Designing a nanobody against a DUF4242 domain-containing protein

Target, a DUF4242 domain-containing protein: MAERDAALPPDACVAPSNGTPPDEEDAMYVVVHHKILNPETAFPRGQALIDGTGAPDGTRVLQFYPHVDGSVVTCLWETNSVADVQAFADATLGDASVNVCYEVDTEKAFADPPAGLRPKSAPDA

Starting nanobody, numbered sequentially along the chain: QVQLVESGGGLVQPGGSLRLSCAASGFIFSWFAMNWVRQPPGKGLEWVSGILAFDLTATYADSVEGRFTIIRDNDKKMVYLQMTSLKTEDTAVYYCARYMPFGPDGEERHEGQGTQVTVSS

All structures and binding effects here are computed rather than measured, and may be mistaken.

Step 1. With the binder mutation F54→L, computed binding went down sharply. F54 had rested against target residues P39, E40, F43 and G70 and made a backbone hydrogen bond to E40. The variant had no reliable bound structure, suggesting that leucine could not replace the broad aromatic ring. The starting design remained the parent, the best design so far.

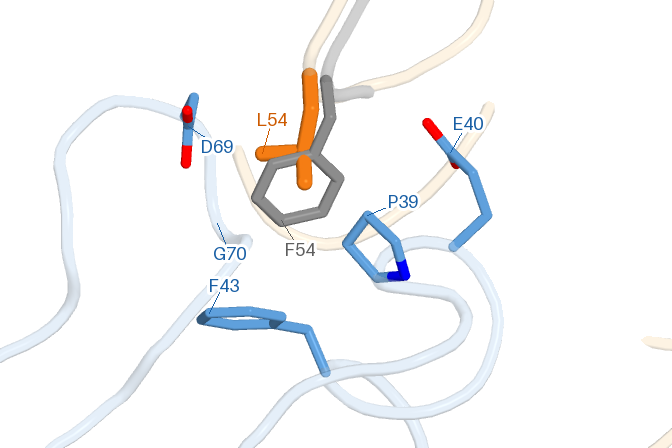
Binder F54→L near target P39, E40, F43 and G70, with the old side chain gray, the new one orange and target residues blue. Dashes in these pictures mark polar contacts in a single prediction; only those that persist from model to model count as bonds in the text.

Step 2. W31→V was predicted to bind far worse. The binder's tryptophan had covered a largely hydrophobic target patch formed by F43, Q47, I50 and F64. Valine was probably too short to span it, and the model could no longer place the binder with confidence.

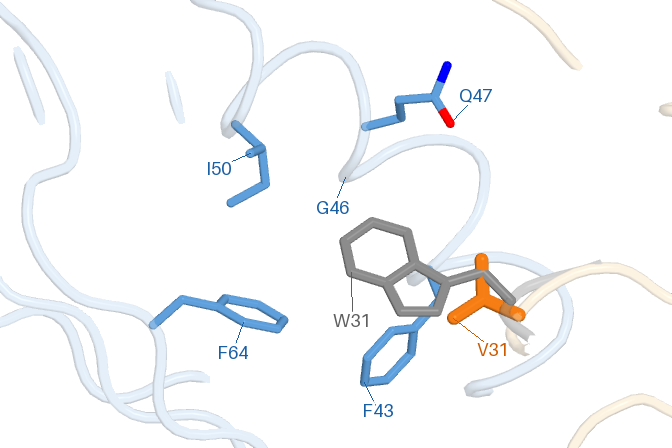
Binder W31→V beside target F43, Q47, I50 and F64.

Step 3. F32→I was predicted to impair binding. In the parent, the ring lay against target P44, whereas the variant found no dependable fit. Aromatic faces stack well on proline, an interaction that branched isoleucine may have been unable to reproduce.

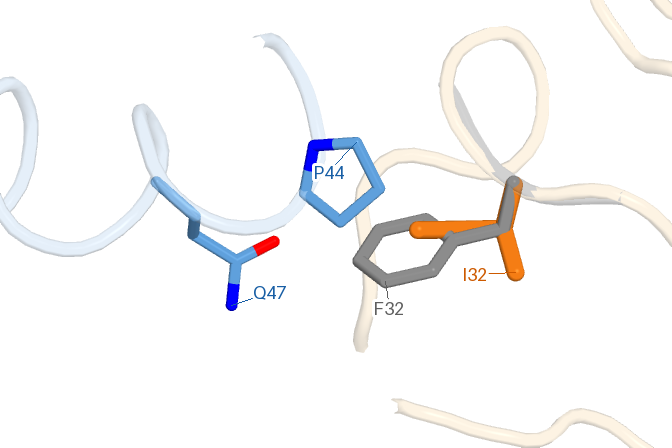
Binder F32→I beside target P44 and Q47.

Step 4. Together, L52→E and G106→S made the nanobody less likely to bind, by the model. Binder L52 had touched target E40, while G106 had no lasting contact. The variant's placement was uncertain. Repulsion between the two glutamates was a plausible cause, although neither mutation was tested alone.

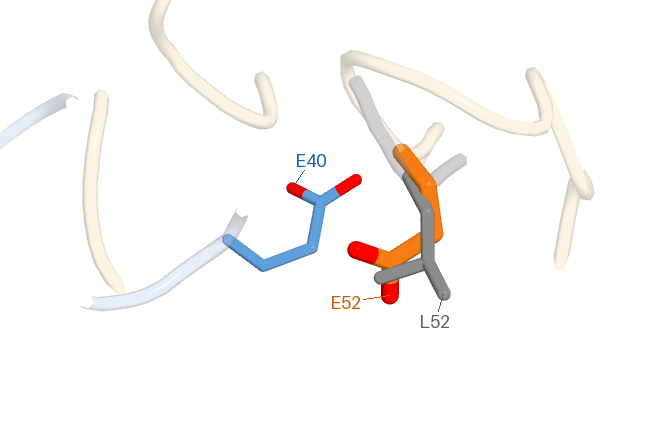
Binder L52→E beside target E40.

Step 5. W31→F and L52→K came together, and computed binding went up greatly. Binder F31 retained contact with target F43, I50 and F64 but not Q47. That glutamine now met binder F32 and I28, the latter also through a backbone hydrogen bond. K52 lay against target E40, as leucine had, but brought an opposite charge. The smaller ring, the charge or both could have helped. This variant became the parent.

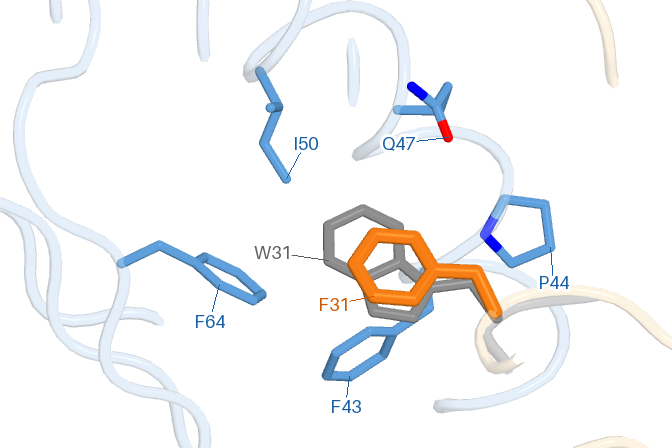
Binder W31→F among target F43, P44, Q47, I50 and F64.

Step 6. The pair F31→M and A53→K was predicted to impair binding severely. The parent's F31 had occupied the hydrophobic patch, and A53 had made a backbone hydrogen bond to target E40. No convincing complex emerged, perhaps because the ring was gone or because the long lysine crowded that bond.

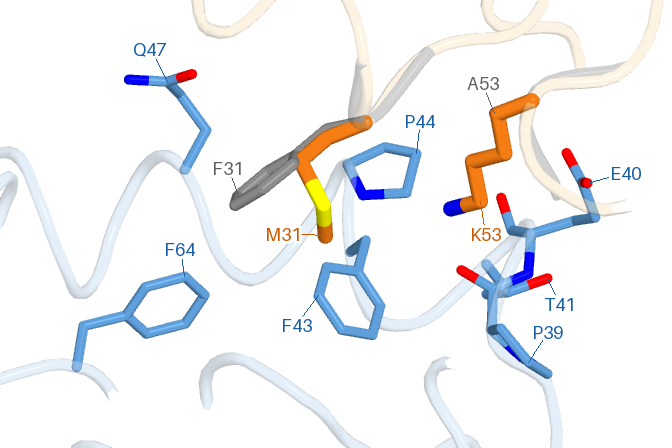
Binder F31→M and A53→K near target P39, E40, F43, Q47 and F64.

Step 7. E107→A left computed binding about the same. Neither side chain held a persistent contact with the target, which fitted the result, although binder F102 lost its contact with target T41. The mutation was not carried forward.

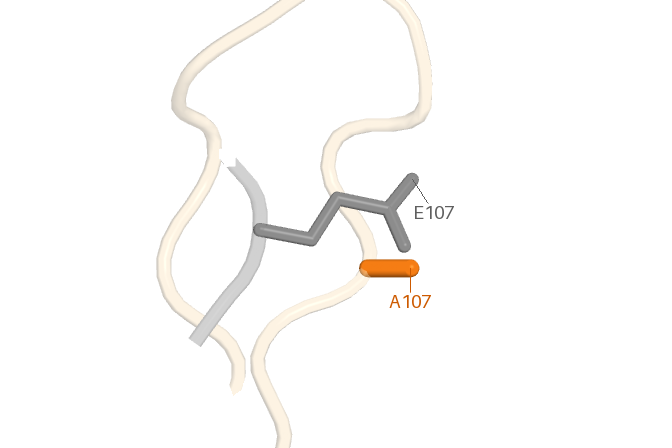
Binder E107→A, with no target residue close enough to draw.

Step 8. The P104→D variant was predicted to bind better and became the parent. Neither proline nor aspartate steadily touched the target. Elsewhere, binder F32, F54 and M100 lost their packing against target Q47, E40 and P44, respectively. The contacts therefore did not explain the gain.

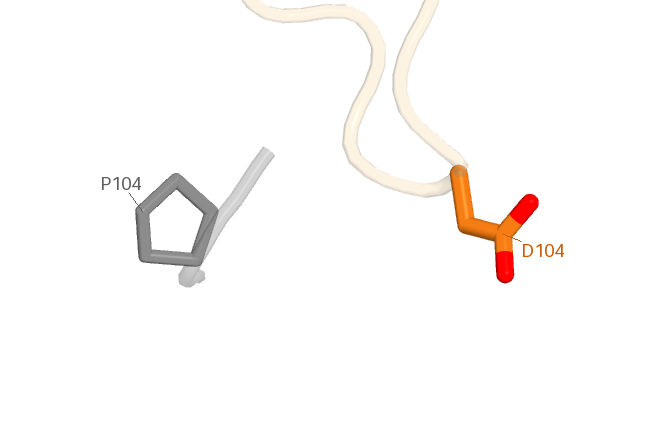
Binder P104→D, with no target residue close enough to draw.

Step 9. When F31→W restored the original tryptophan, computed binding went down. In this background either ring reached target F43, Q47, I50 and F64. Binder F54 regained packing against target E40, but binder I28 lost target I50. The larger ring may have displaced its neighbours, and the result suggested that phenylalanine had contributed in step 5. F31 stayed.

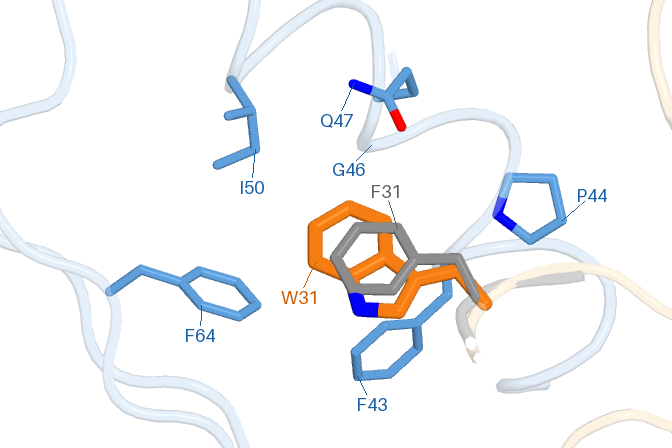
Binder F31→W among target F43, Q47, I50 and F64.

Step 10. Combining G26→N with F31→G made binding much less likely, by the model. Binder G26 had only grazed target D124, whereas F31 had filled the hydrophobic patch. The variant could not be placed reliably. Loss of the entire aromatic side chain was the likelier cause, though the two effects were not separated.

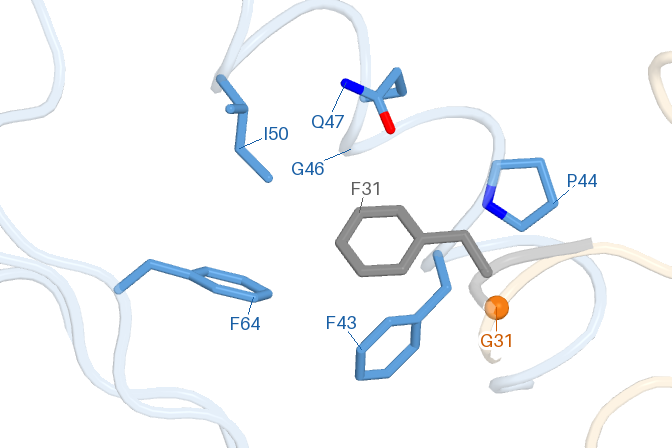
Binder F31→G among target F43, Q47, I50 and F64.

Step 11. A33→S was predicted to bind far worse. Alanine and serine alike made only marginal contact with target E40, so the contacts offered no explanation. The added hydroxyl might have disturbed the nanobody's own packing at the base of the loop carrying F31 and F32.

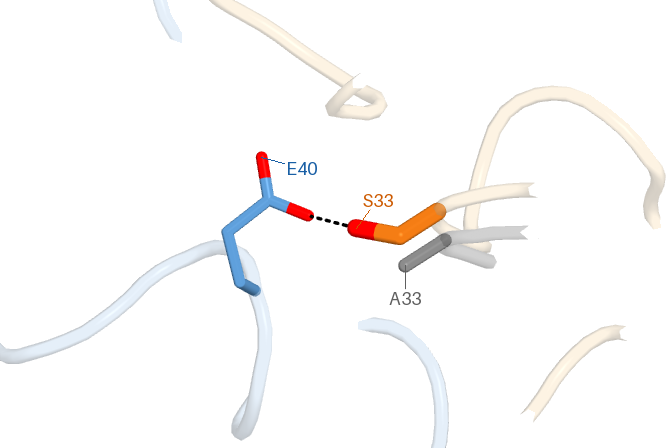
Binder A33→S beside target E40.

Step 12. After F27→L and F31→V, computed binding fell steeply. Binder F27 had merely brushed target Q47 and D124, while F31 had sat against F43, Q47, I50 and F64. The model settled on no trustworthy arrangement. This echoed the valine in step 2 and pointed to position 31, without excluding an effect at 27.

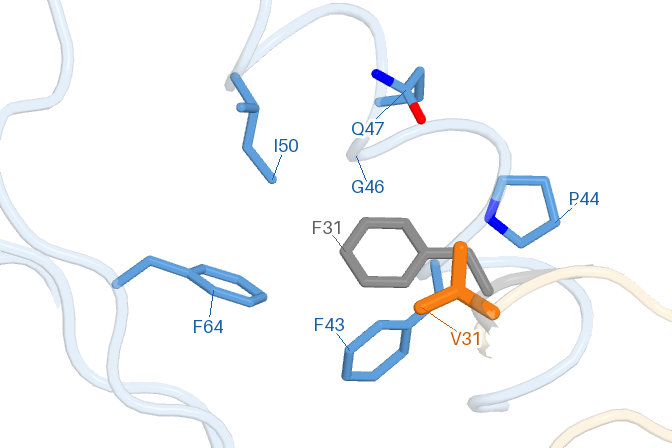
Binder F31→V among target F43, Q47, I50 and F64.

Step 13. F32→R was predicted to impair binding greatly. The ring that had lain on target P44 was gone, and the bound structure became uncertain. Arginine may also have been repelled by nearby target R45. Since uncharged isoleucine had lost ground too, a preference for the ring was the simpler inference.

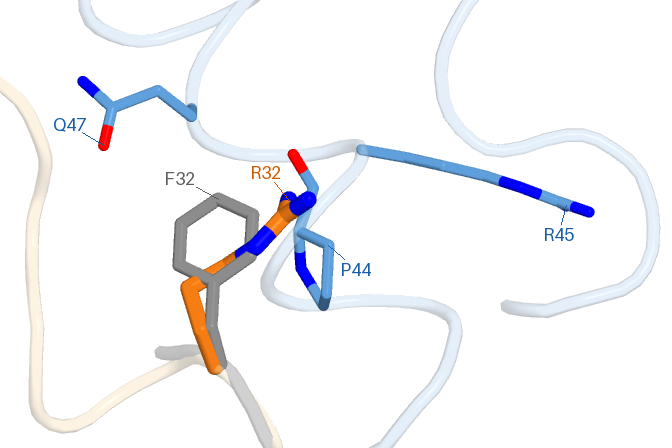
Binder F32→R near target P44, R45 and Q47.

Step 14. With A53→D, the nanobody was far less likely to bind, by the model. A53 had made a backbone hydrogen bond to target E40, and the variant had no well-defined position on the target. Aspartate probably brought like charges together. Crowding was also possible, and would fit the lysine in step 6 as well.

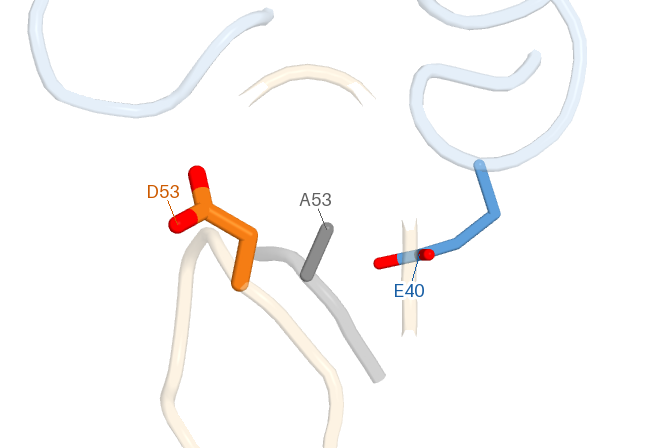
Binder A53→D beside target E40.

Step 15. M100→N was predicted to improve binding, giving a new parent. Neither residue kept a regular contact with the target. However, neighbouring binder Y99 gained a hydrogen bond to target T41, and binder F32 and F54 recovered their packing against target Q47 and E40, respectively. Binder I28 lost target I50. The benefit seemed indirect, perhaps arising from a change in loop shape.

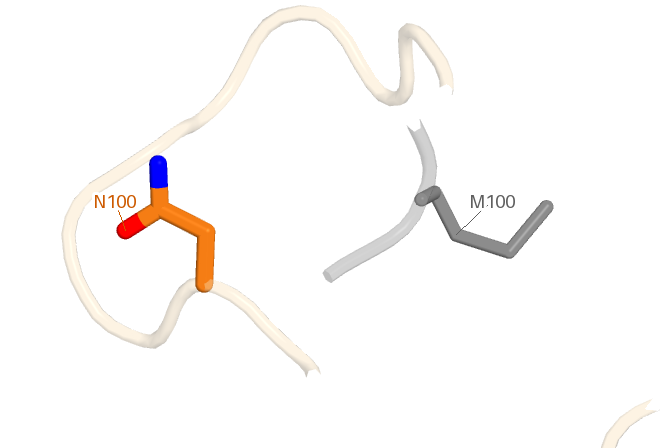
Binder M100→N, with no target residue close enough to draw.

Step 16. P101→G sent computed binding far down. Proline had nestled against target P44 and R45, with a backbone hydrogen bond to R45, and glycine kept none of this. Binder Y99 also lost target T41 and P44, and binder F102 lost R45. Proline's rigid ring probably supplied a contact surface while holding its neighbours in place.

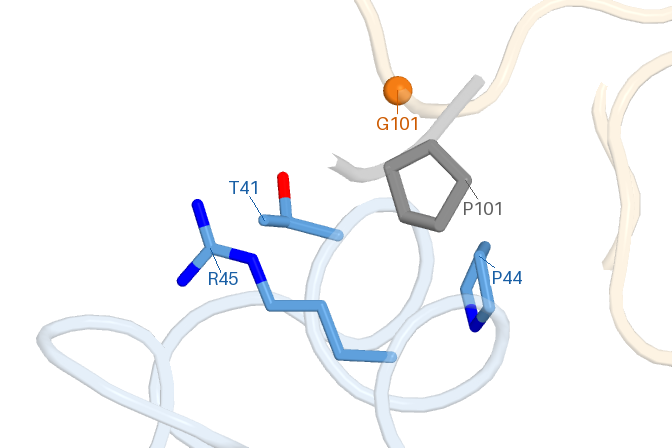
Binder P101→G near target T41, P44 and R45.

Step 17. The F102→S variant was predicted to bind worse. The ring had leaned on target R45, a pairing suited to cation–π attraction, but serine scarcely reached it. Binder P101 lost its hydrogen bond to R45, and binder Y99 lost target T41 and P44. A renewed contact between binder I28 and target I50 apparently did not compensate.

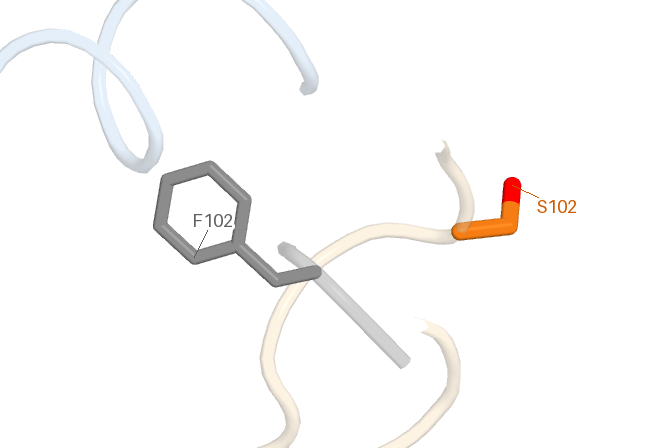
Binder F102→S, with no target residue close enough to draw.

Step 18. With I28→A, computed binding went down. The backbone hydrogen bond to target Q47 survived, but the packing that isoleucine had provided there disappeared. Although binder F31 picked up contact with Q47, the larger side chain at 28 appeared to matter in its own right.

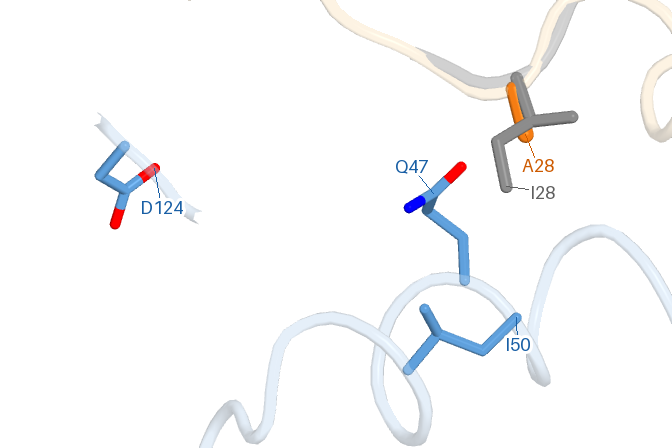
Binder I28→A near target Q47, I50 and D124.

The best design was the parent from step 15, which carried W31→F, L52→K, M100→N and P104→D and was predicted to bind far better than the start.

Final sequence: QVQLVESGGGLVQPGGSLRLSCAASGFIFSFFAMNWVRQPPGKGLEWVSGIKAFDLTATYADSVEGRFTIIRDNDKKMVYLQMTSLKTEDTAVYYCARYNPFGDDGEERHEGQGTQVTVSS

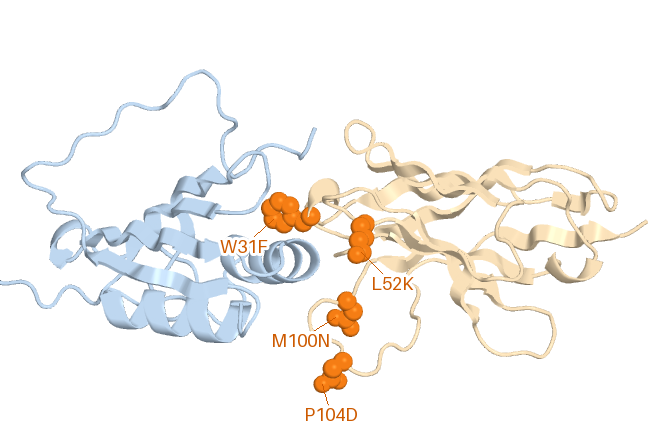
The final complex, with the target pale blue, the binder pale orange and the side chains that differ from the start as orange spheres.

Against this target, the predictions favored aromatic side chains arranged along its helical stretch from P39 to I50. Binder F31 covered target F43, I50 and F64, and was preferred to tryptophan. Binder F32 met target P44 and Q47, while binder F54 met target P39, E40, F43 and G70. A bulky aliphatic residue at binder position 28 suited target Q47. In the binder's third loop, rigid P101 and aromatic F102 engaged target R45, and Y99, which was never mutated, hydrogen-bonded to target T41.

Near target E40, the predictions favored alanine at binder positions 33 and 53. Lysine at 52 suited that acidic neighbour, although its contribution was never isolated. Polar N100 and acidic D104 in the binder raised computed binding without steady contacts of their own. The changes to avoid, by the model, were removing the rings at binder positions 31, 32, 54 or 102, shortening I28, putting serine at 33 or glycine at 101, and bringing acidic side chains up against target E40 from position 53 or, less certainly, 52.